# Nanobody substitutions against a DUF1488 protein

The target is a DUF1488 domain-containing protein from Alphaproteobacteria, and the sequence used here may be one domain of it. Its site combines strands, neighbouring loops and part of a helix.

Target sequence: MGQLAFLDEDRRFDGQCIRFMGIDGKDEVTCGVTTAALKECDPHMQRHGLIPSEAFFEAFERLIVAIHDAARSKYERGEFEPEGSVRIVVHRRDLSP

Starting nanobody (VHH): QVQLVESGGALVQPGGSLRLSCAASGFTLSSAHMRWYRQAPGKEREWVAGISAYSGSTKYEDSVKGRFTISRDDARNTVYLQMNSLKPEDTAVYYCAKIVLRDPRTARLYWGQGTQVTVSS

Predicted starting complex, target first:
């Protein structure tokens, strides 16, 4: 069973998620964290109005350890998205205790 | 010591084609996850295409799918980016990059020097 290592950079906002890349010894695993999760879990993030993509990237950086841990846990459990280019999506519930 | 040397950048007209090369040394190319990135003036560096270690499976950013092809020649230890149907928005410095593990949980990118591609009429 491979463990995901995450790329420190190369995040991309697609309108609904911040996408980031996980690497196992075999392949690259496209991951995402929803904007809803970032809004609700980052105490410094603006919660109202139109939010620029930069704010989501900043929230991602503040929450990066929790996001990576959640994605790794979902990968280990085989909790994958049923289809699409993003195999693992981290939701708010994945970041809550 | 790891080195990545990009070449092949040029000025081309819209609709034209270029092939970029990334000569790698200091590691076995087939054992590495390799990527192309680009950085347009005033913009952040963005991922363009990737080729996986061993299997050689490829992935592309949406705006280049069907126009760009990443490949590698393991015998020459070189990664290529074939760019077809070039558009002005493809103008950028193109970088080859190797994914490097810092520890079992964290990866980073090792960058080449870049090669300039300019698409202008």
């Amino acid at each position: 069973m491979g463990q995901l290592a995450f790329l420190d950079e190369d995040r991309r906002f697609d309108g609904q998620c911040i996408r980031f890349m996980g690497i196992d010894g075999k392949d690259e695993v496209t991951c995402g964290v929803t904007t809803a999760a970032l809004k609700e879990c980052d105490p410094h993030m603006q919660r109202h109005g139109l939010i620029p993509s930069e704010a989501f990237f900043e929230a991602f950086e503040r929450l990066i350890v929790a996001i990576h841990d959640a994605a790794r846990s979902k990968y280990e459990r085989g909790e994958f998205e049923p289809e699409g280019s993003v195999r693992i999506v981290v939701h708010r519930r994945d970041l809550s205790p | 010591q790891v080195q990545l040397v990009e070449s092949g950048g040029a000025l081309v007209q819209p609709g034209g084609s270029l092939r970029l090369s990334c000569a790698a040394s200091g590691f076995t190319l087939s054992s590495a996850h390799m990527r192309w990135y680009r950085q347009a003036p005033g913009k952040e560096r963005e991922w363009v295409a990737g080729i996986s270690a061993y299997s050689g499976s490829t992935k592309y950013e949406d705006s280049v799918k069907g126009r760009f092809t990443i490949s590698r020649d393991d015998a020459r230890n070189t990664v290529y980016l074939q760019m077809n149907s070039l558009k002005p928005e493809d103008t950028a410095v193109y970088y080859c990059a190797k994914i490097v593990l810092r520890d079992p949980r964290t990866a980073r990118l090792y960058w080449g020097q870049g090669t300039q591609v300019t698409v202008s009429s």

Numbering runs sequentially along each chain and follows no antibody scheme. All structures and binding outcomes are computed, and none has been checked by experiment.

On the target, strand residues Ala5, Phe6 and Leu7 lead into an acidic loop of Asp8, Glu9 and Asp10. Another stretch contributes Ile23, Lys26, Asp27 and Glu28, and the helix adds Asp69 and Arg72.

The starting nanobody meets target residues 6 to 9, Ile23 and the helix with CDR3. In CDR1, His33 rests against target Glu28, and Arg35 forms salt bridges with target Asp10 and Glu28. Framework Tyr37 and Trp47 also touch Asp10. This is the first working design, the best so far, on which each new design is built and against which it is judged.

## Design 1: Ala107Phe

Ala107Phe in CDR3 is predicted to diminish binding sharply. Alanine lies against target Leu7 while its backbone hydrogen-bonds to the backbone of Phe6 and Asp8. With phenylalanine, the complex cannot be modelled reliably. Such close backbone pairing probably leaves no room for a ring, and Ala107 stays.

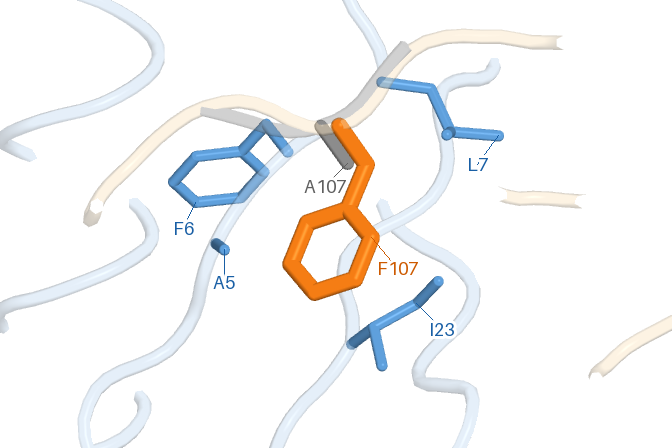
Ala107Phe near target Ala5, Phe6, Leu7 and Ile23, with the old side chain gray, the new one orange and target residues blue. Only one of the repeated predictions is pictured each time, with dashes for its possible hydrogen bonds; the description keeps to bonds found in a majority of the models.

## Design 2: Ser52Lys

With Ser52Lys in CDR2, computed binding goes up. Serine only grazes target Glu28, whereas lysine lies against it and forms a salt bridge with Asp27. Greater reach and a positive charge plausibly suit this acidic patch. Lys52 enters the working design.

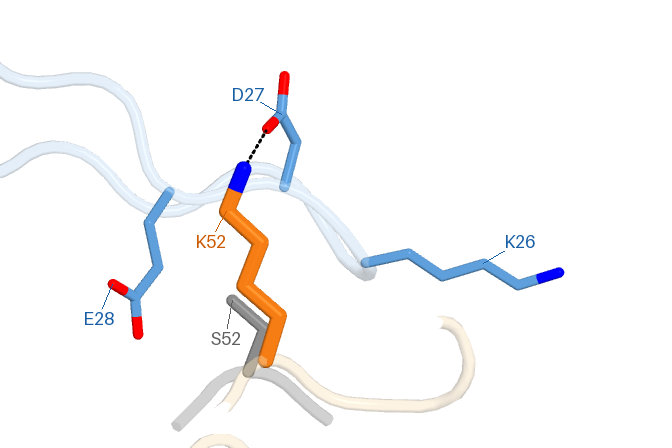
Ser52Lys beside target Lys26, Asp27 and Glu28.

## Design 3: Ile99Leu

Ile99Leu in CDR3 gives a poorer predicted binder and is dropped. Both isomers contact target Ile23, so the contacts alone do not explain the loss. Moving the branch outward from the beta carbon may alter the hydrophobic fit.

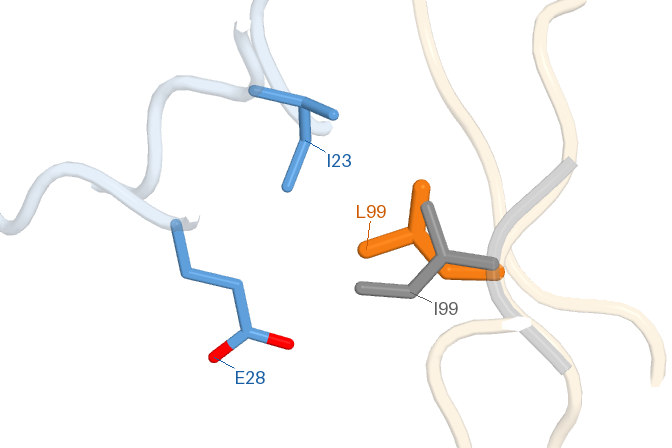
Ile99Leu with target Ile23 and Glu28.

## Design 4: Arg105Leu and Leu109Trp

Predicted affinity is far lower when Arg105Leu and Leu109Trp are combined in CDR3. Arg105 pairs its backbone with target Phe6, forms a salt bridge with Asp69 and touches Arg72. Leu109 rests on target Leu7 and Glu9, with a backbone hydrogen bond to the latter. The variant has no dependable placement, and this design cannot apportion the blame. Neither substitution is kept.

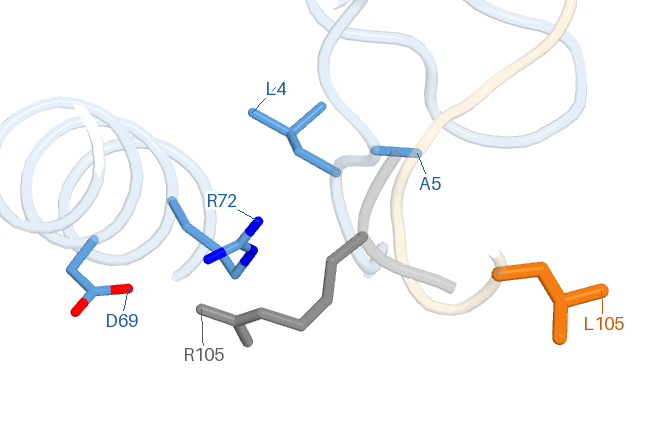
Arg105Leu laid onto the earlier design's pose, near target Leu4, Ala5, Asp69 and Arg72.

## Design 5: Leu109Ala

Leu109Ala sends computed binding down steeply. No trustworthy bound arrangement emerges, so the new contacts are unknown. A methyl group is presumably too short to cover target Leu7 and Glu9 as leucine does. Leu109 remains.

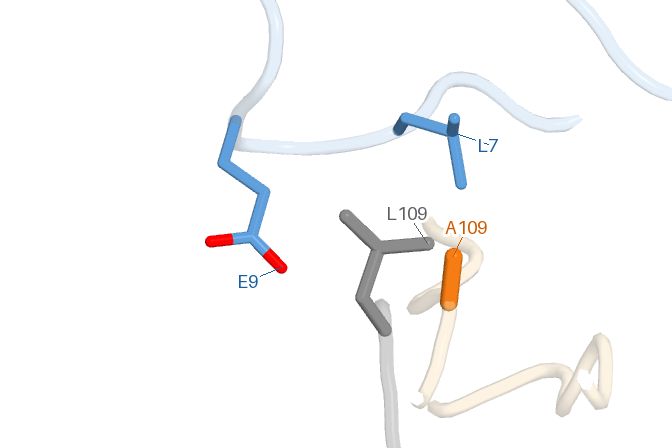
Leu109Ala next to target Leu7 and Glu9.

## Design 6: Arg105Tyr

Arg105Tyr leaves predicted affinity about the same. Tyrosine keeps the backbone bond to target Phe6 and the contact with Arg72, and also reaches Gln3. The salt bridge to Asp69 disappears, but so does a positive charge close to Arg72, and these effects may cancel. The working design retains arginine.

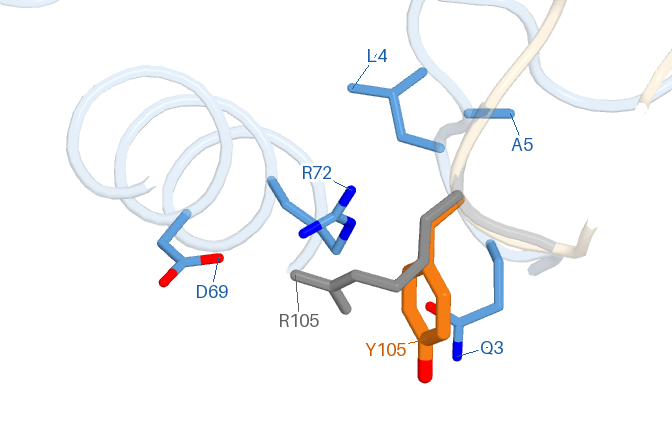
Arg105Tyr among target Gln3, Leu4, Ala5, Asp69 and Arg72.

## Design 7: Arg108Asn

Computed binding holds roughly steady with Arg108Asn in CDR3. Arginine lies along target Asp8 and forms a salt bridge with it, while asparagine merely brushes Leu7 and Asp8. The bridge therefore seems to bring little net benefit. Asparagine is not adopted.

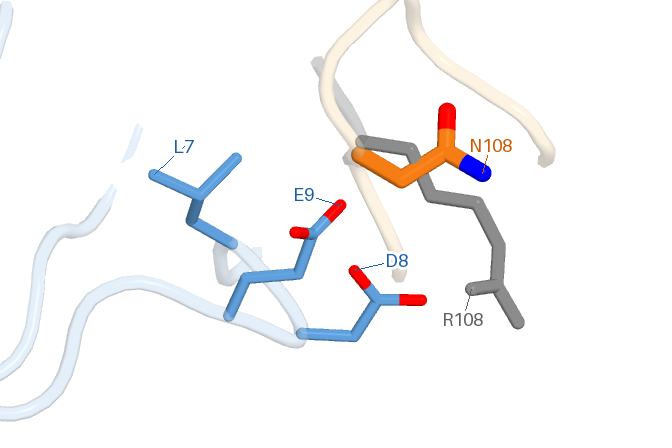
Arg108Asn beside target Leu7, Asp8 and Glu9.

## Design 8: Ala107Val

Ala107Val is predicted to diminish binding. Valine keeps the contact with target Leu7 and adds Ile23, and its backbone still bonds to Phe6 but no longer to Asp8. Binder Arg35 also loses its salt bridge to target Glu28. Even modest bulk appears to shift the interface, so alanine stays.

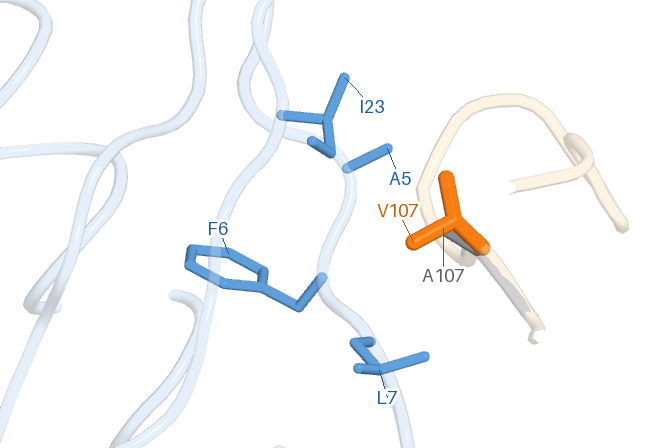
Ala107Val with target Ala5, Phe6, Leu7 and Ile23.

## Design 9: Leu109Arg

Leu109Arg makes a far poorer predicted binder and is discarded. A positive charge might seem suited to target Glu9, yet the complex has no reliable model. Together with the alanine result, this suggests that leucine's nonpolar fit against target Leu7 and Glu9 matters more than matching the loop's charge.

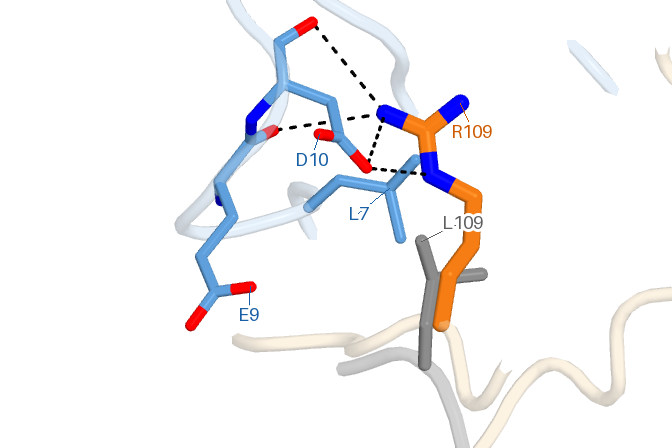
Leu109Arg near target Leu7, Glu9 and Asp10.

## Design 10: Thr106His and Ala107Lys

With Thr106His and Ala107Lys in CDR3, predicted affinity is much lower, and neither is kept. Thr106 rests on target Asp8, beside the backbone pairing of Ala107, but the variant cannot be placed with any certainty. Crowding by lysine would fit the other results at 107, although histidine may contribute too.

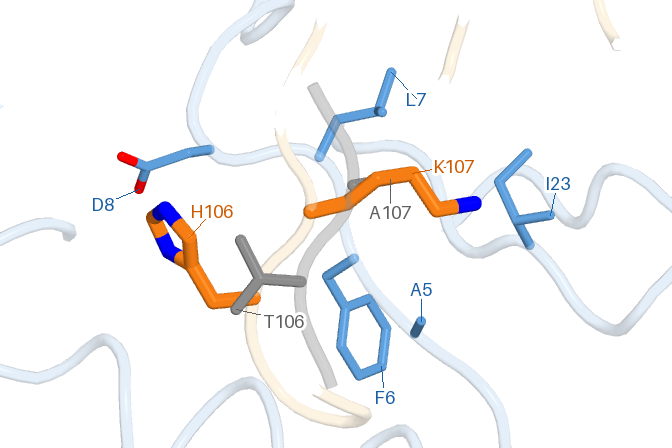
Thr106His and Ala107Lys with target Ala5, Phe6, Leu7, Asp8 and Ile23.

## Design 11: Asp103Leu

Computed binding goes down with Asp103Leu in CDR3. Aspartate hardly reaches target Ala5, and leucine makes no lasting contact, but binder Arg105 loses its salt bridge to target Asp69. Since Arg105Tyr tolerates losing that bridge, the cause may be a broader change in loop shape. Asp103 is retained.

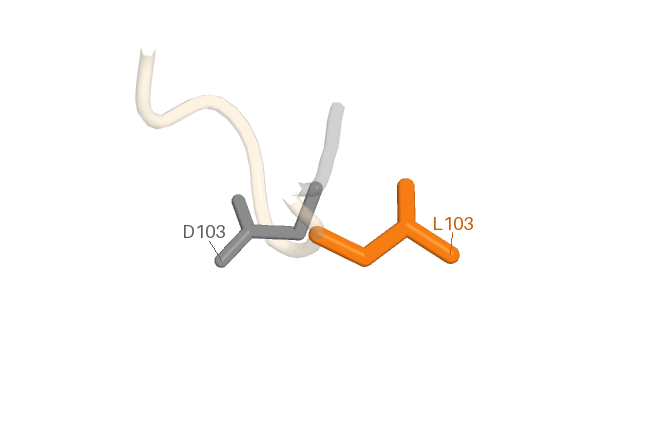
Asp103Leu, with no target residue close enough to draw.

## Design 12: Thr106Val

Thr106Val lowers predicted affinity and is set aside. Threonine sits against target Asp8, whereas valine only skims Ala5, Phe6 and Asp8. The side chains are similar in size, so the hydroxyl probably suits this acidic surface better than a methyl does.

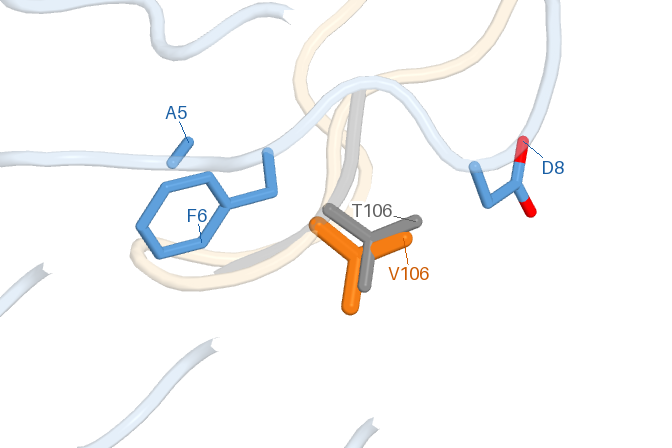
Thr106Val beside target Ala5, Phe6 and Asp8.

## Design 13: Ala53Asp

Ala53Asp in CDR2 yields a poorer predicted binder. Alanine lightly touches target Lys26. Aspartate makes fuller contact but forms no salt bridge, so it may shed water without compensation, or be repelled by target Asp27 and Glu28. Ala53 stays.

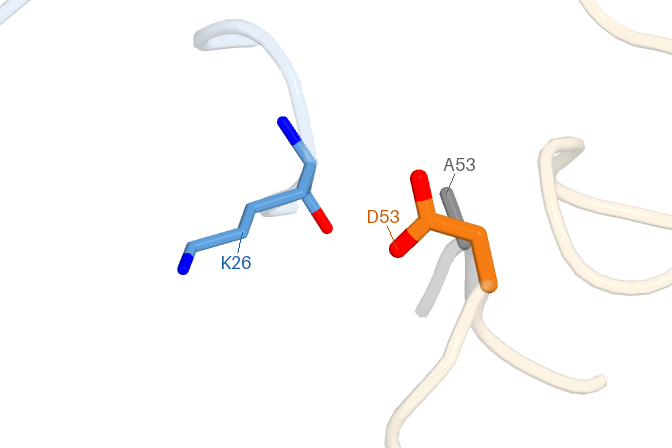
Ala53Asp next to target Lys26.

## Design 14: Arg108Lys

Arg108Lys makes little difference to computed binding. Lysine reproduces both the packing and the salt bridge with target Asp8, as one long, positive side chain often can for another. The working design is unchanged.

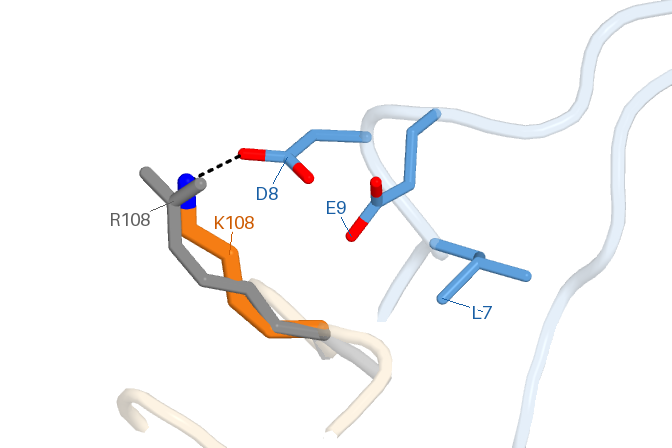
Arg108Lys with target Leu7, Asp8 and Glu9.

## Design 15: Thr106Phe

For Thr106Phe, predicted affinity is lower. The ring finds target His68 but gives up threonine's contact with Asp8. As with valine, a nonpolar replacement seems a poor trade for a small polar group at the acidic loop, and Thr106 remains.

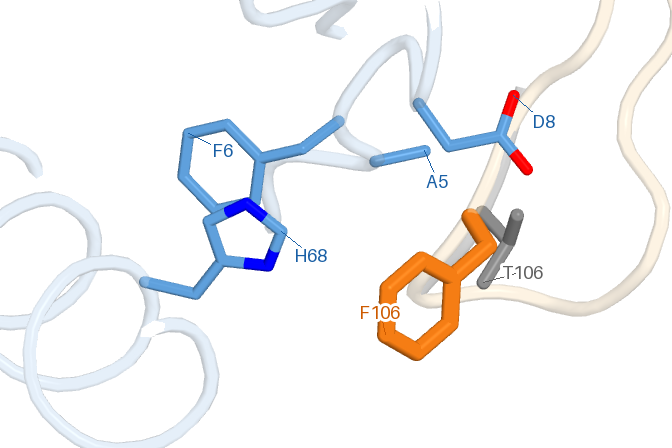
Thr106Phe near target Ala5, Phe6, Asp8 and His68.

## Design 16: Arg108Ser

Arg108Ser is predicted to boost binding. A hydrogen bond to target Asp8 replaces arginine's salt bridge and packing. A short hydroxyl side chain may engage the carboxylate without the cost of ordering a flexible arginine or lysine, while asparagine makes no such bond. Ser108 joins Lys52 in the working design.

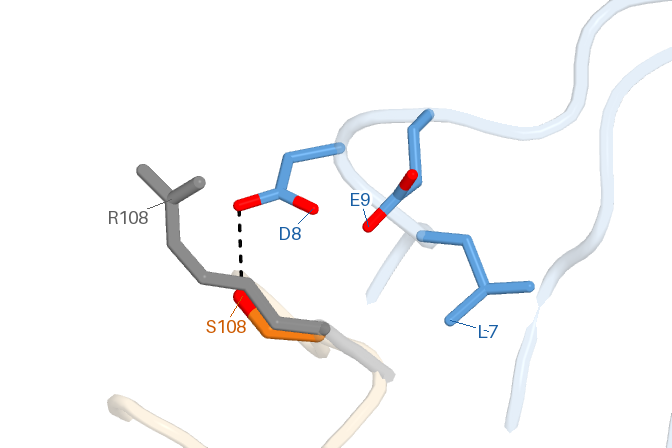
Arg108Ser beside target Leu7, Asp8 and Glu9.

## Design 17: Ser108Tyr

Ser108Tyr brings computed binding down. The hydrogen bond to target Asp8 is lost, leaving only glancing contact with Leu7 and Asp8. Tyrosine has a hydroxyl too, but its ring probably holds it too far out. Serine is kept.

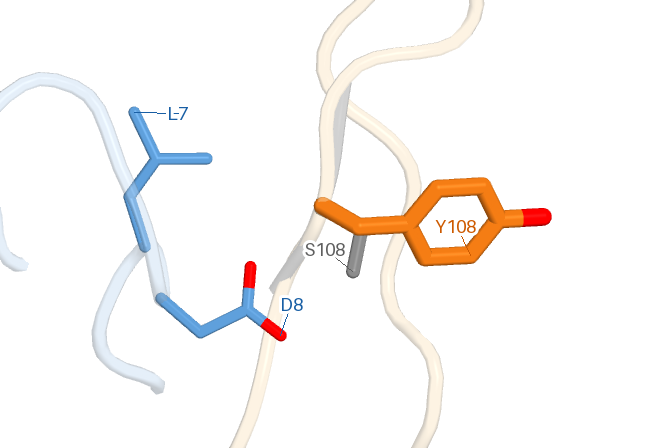
Ser108Tyr with target Leu7 and Asp8.

## Design 18: His33Asn and Lys52Gln

His33Asn in CDR1 and Lys52Gln in CDR2 together give a better predicted binder. His33 touches target Lys26, Asp27 and Glu28, and hydrogen-bonds to Glu28 and the Gly25 backbone. Asn33 keeps the Glu28 bond and switches to the Lys26 backbone. At target Asp27, Gln52 replaces the salt bridge with a hydrogen bond.

Target Lys26 also gains a hydrogen bond from the backbone of binder Ser31 and contact with binder Ala53. The loops may be settling closer to the target, though neither substitution can be credited alone. Both are carried forward.

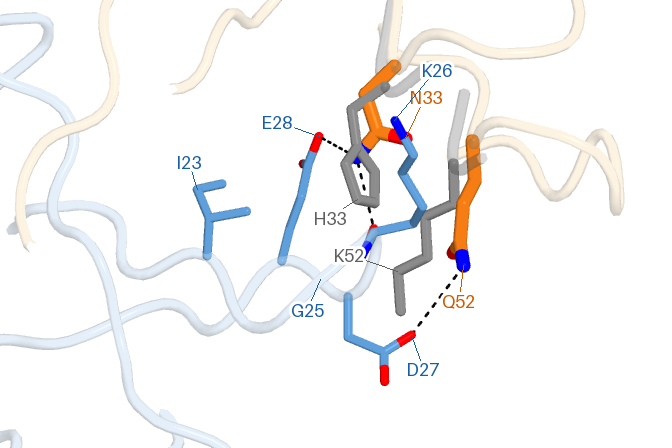
His33Asn and Lys52Gln with target Ile23, Gly25, Lys26, Asp27 and Glu28.

## Design 19: Gln52Leu and Ile99Val

Pairing Gln52Leu with Ile99Val leaves predicted affinity about level. Leu52 exchanges the hydrogen bond to target Asp27 for packing against Glu28, and Val99 still meets target Ile23. Binder Arg105 also gains contact with target Arg72. The substitutions could each be neutral or could offset one another, and neither is adopted.

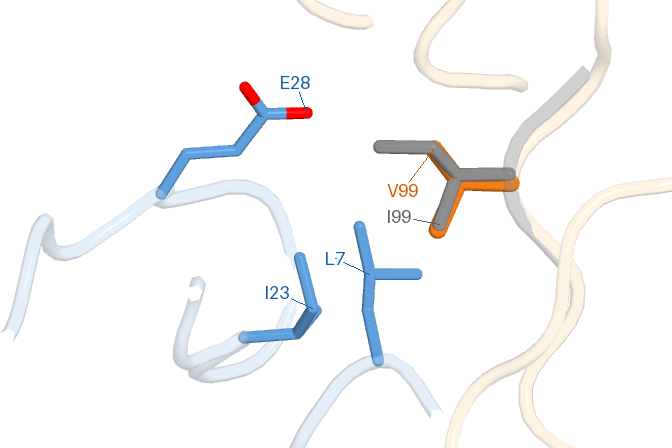
Ile99Val near target Leu7, Ile23 and Glu28.

## The resulting design: His33Asn, Ser52Gln and Arg108Ser

Design 18 is the best overall. It differs from the start by His33Asn, Ser52Gln and Arg108Ser, and it is a far better predicted binder, with a confidently modelled interface.

Final sequence: QVQLVESGGALVQPGGSLRLSCAASGFTLSSANMRWYRQAPGKEREWVAGIQAYSGSTKYEDSVKGRFTISRDDARNTVYLQMNSLKPEDTAVYYCAKIVLRDPRTASLYWGQGTQVTVSS

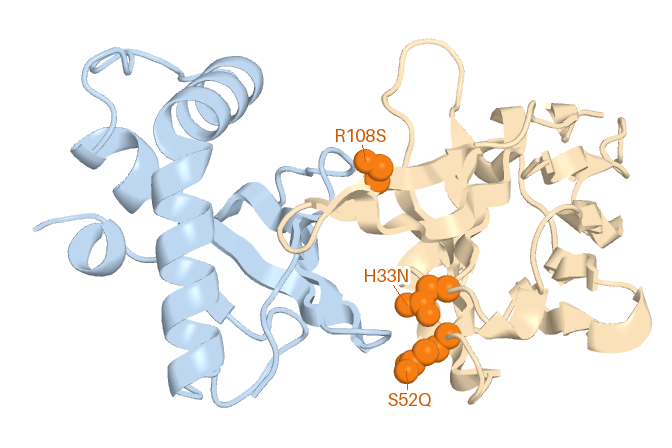
The whole final complex, with the target pale blue, the binder pale orange and side chains that differ from the start as orange spheres.

## What this target wants from a binder

The predictions favor a CDR3 that pairs its backbone with target Phe6 and Asp8 through binder positions 105 and 107. Position 107 does best with alanine, while 105 accepts arginine or tyrosine. Nonpolar contact comes from Leu109 on target Leu7 and Ile99 on target Ile23. Beside target Asp8, the small hydroxyl side chains of Thr106 and Ser108 are preferred, and binder Asp103 is worth keeping despite its scant contact.

Elsewhere, the favored interface is largely polar. Binder Arg35 bridges target Asp10 and Glu28, while framework Tyr37 and Trp111 hydrogen-bond to target Asp10 and Glu9, respectively, although these binder positions are not varied here. Across target Lys26 to Glu28, the neutral pair Asn33 and Gln52 does better than histidine with lysine.

The predictions argue against bulk at 107, alanine or arginine at 109, nonpolar replacements at 106, leucine at 99 or 103, aspartate at 53 and tyrosine in place of Ser108. Although the site is acidic, positive charge is no general route to higher predicted affinity, and side-chain size and well-placed hydrogen bonds appear to matter more.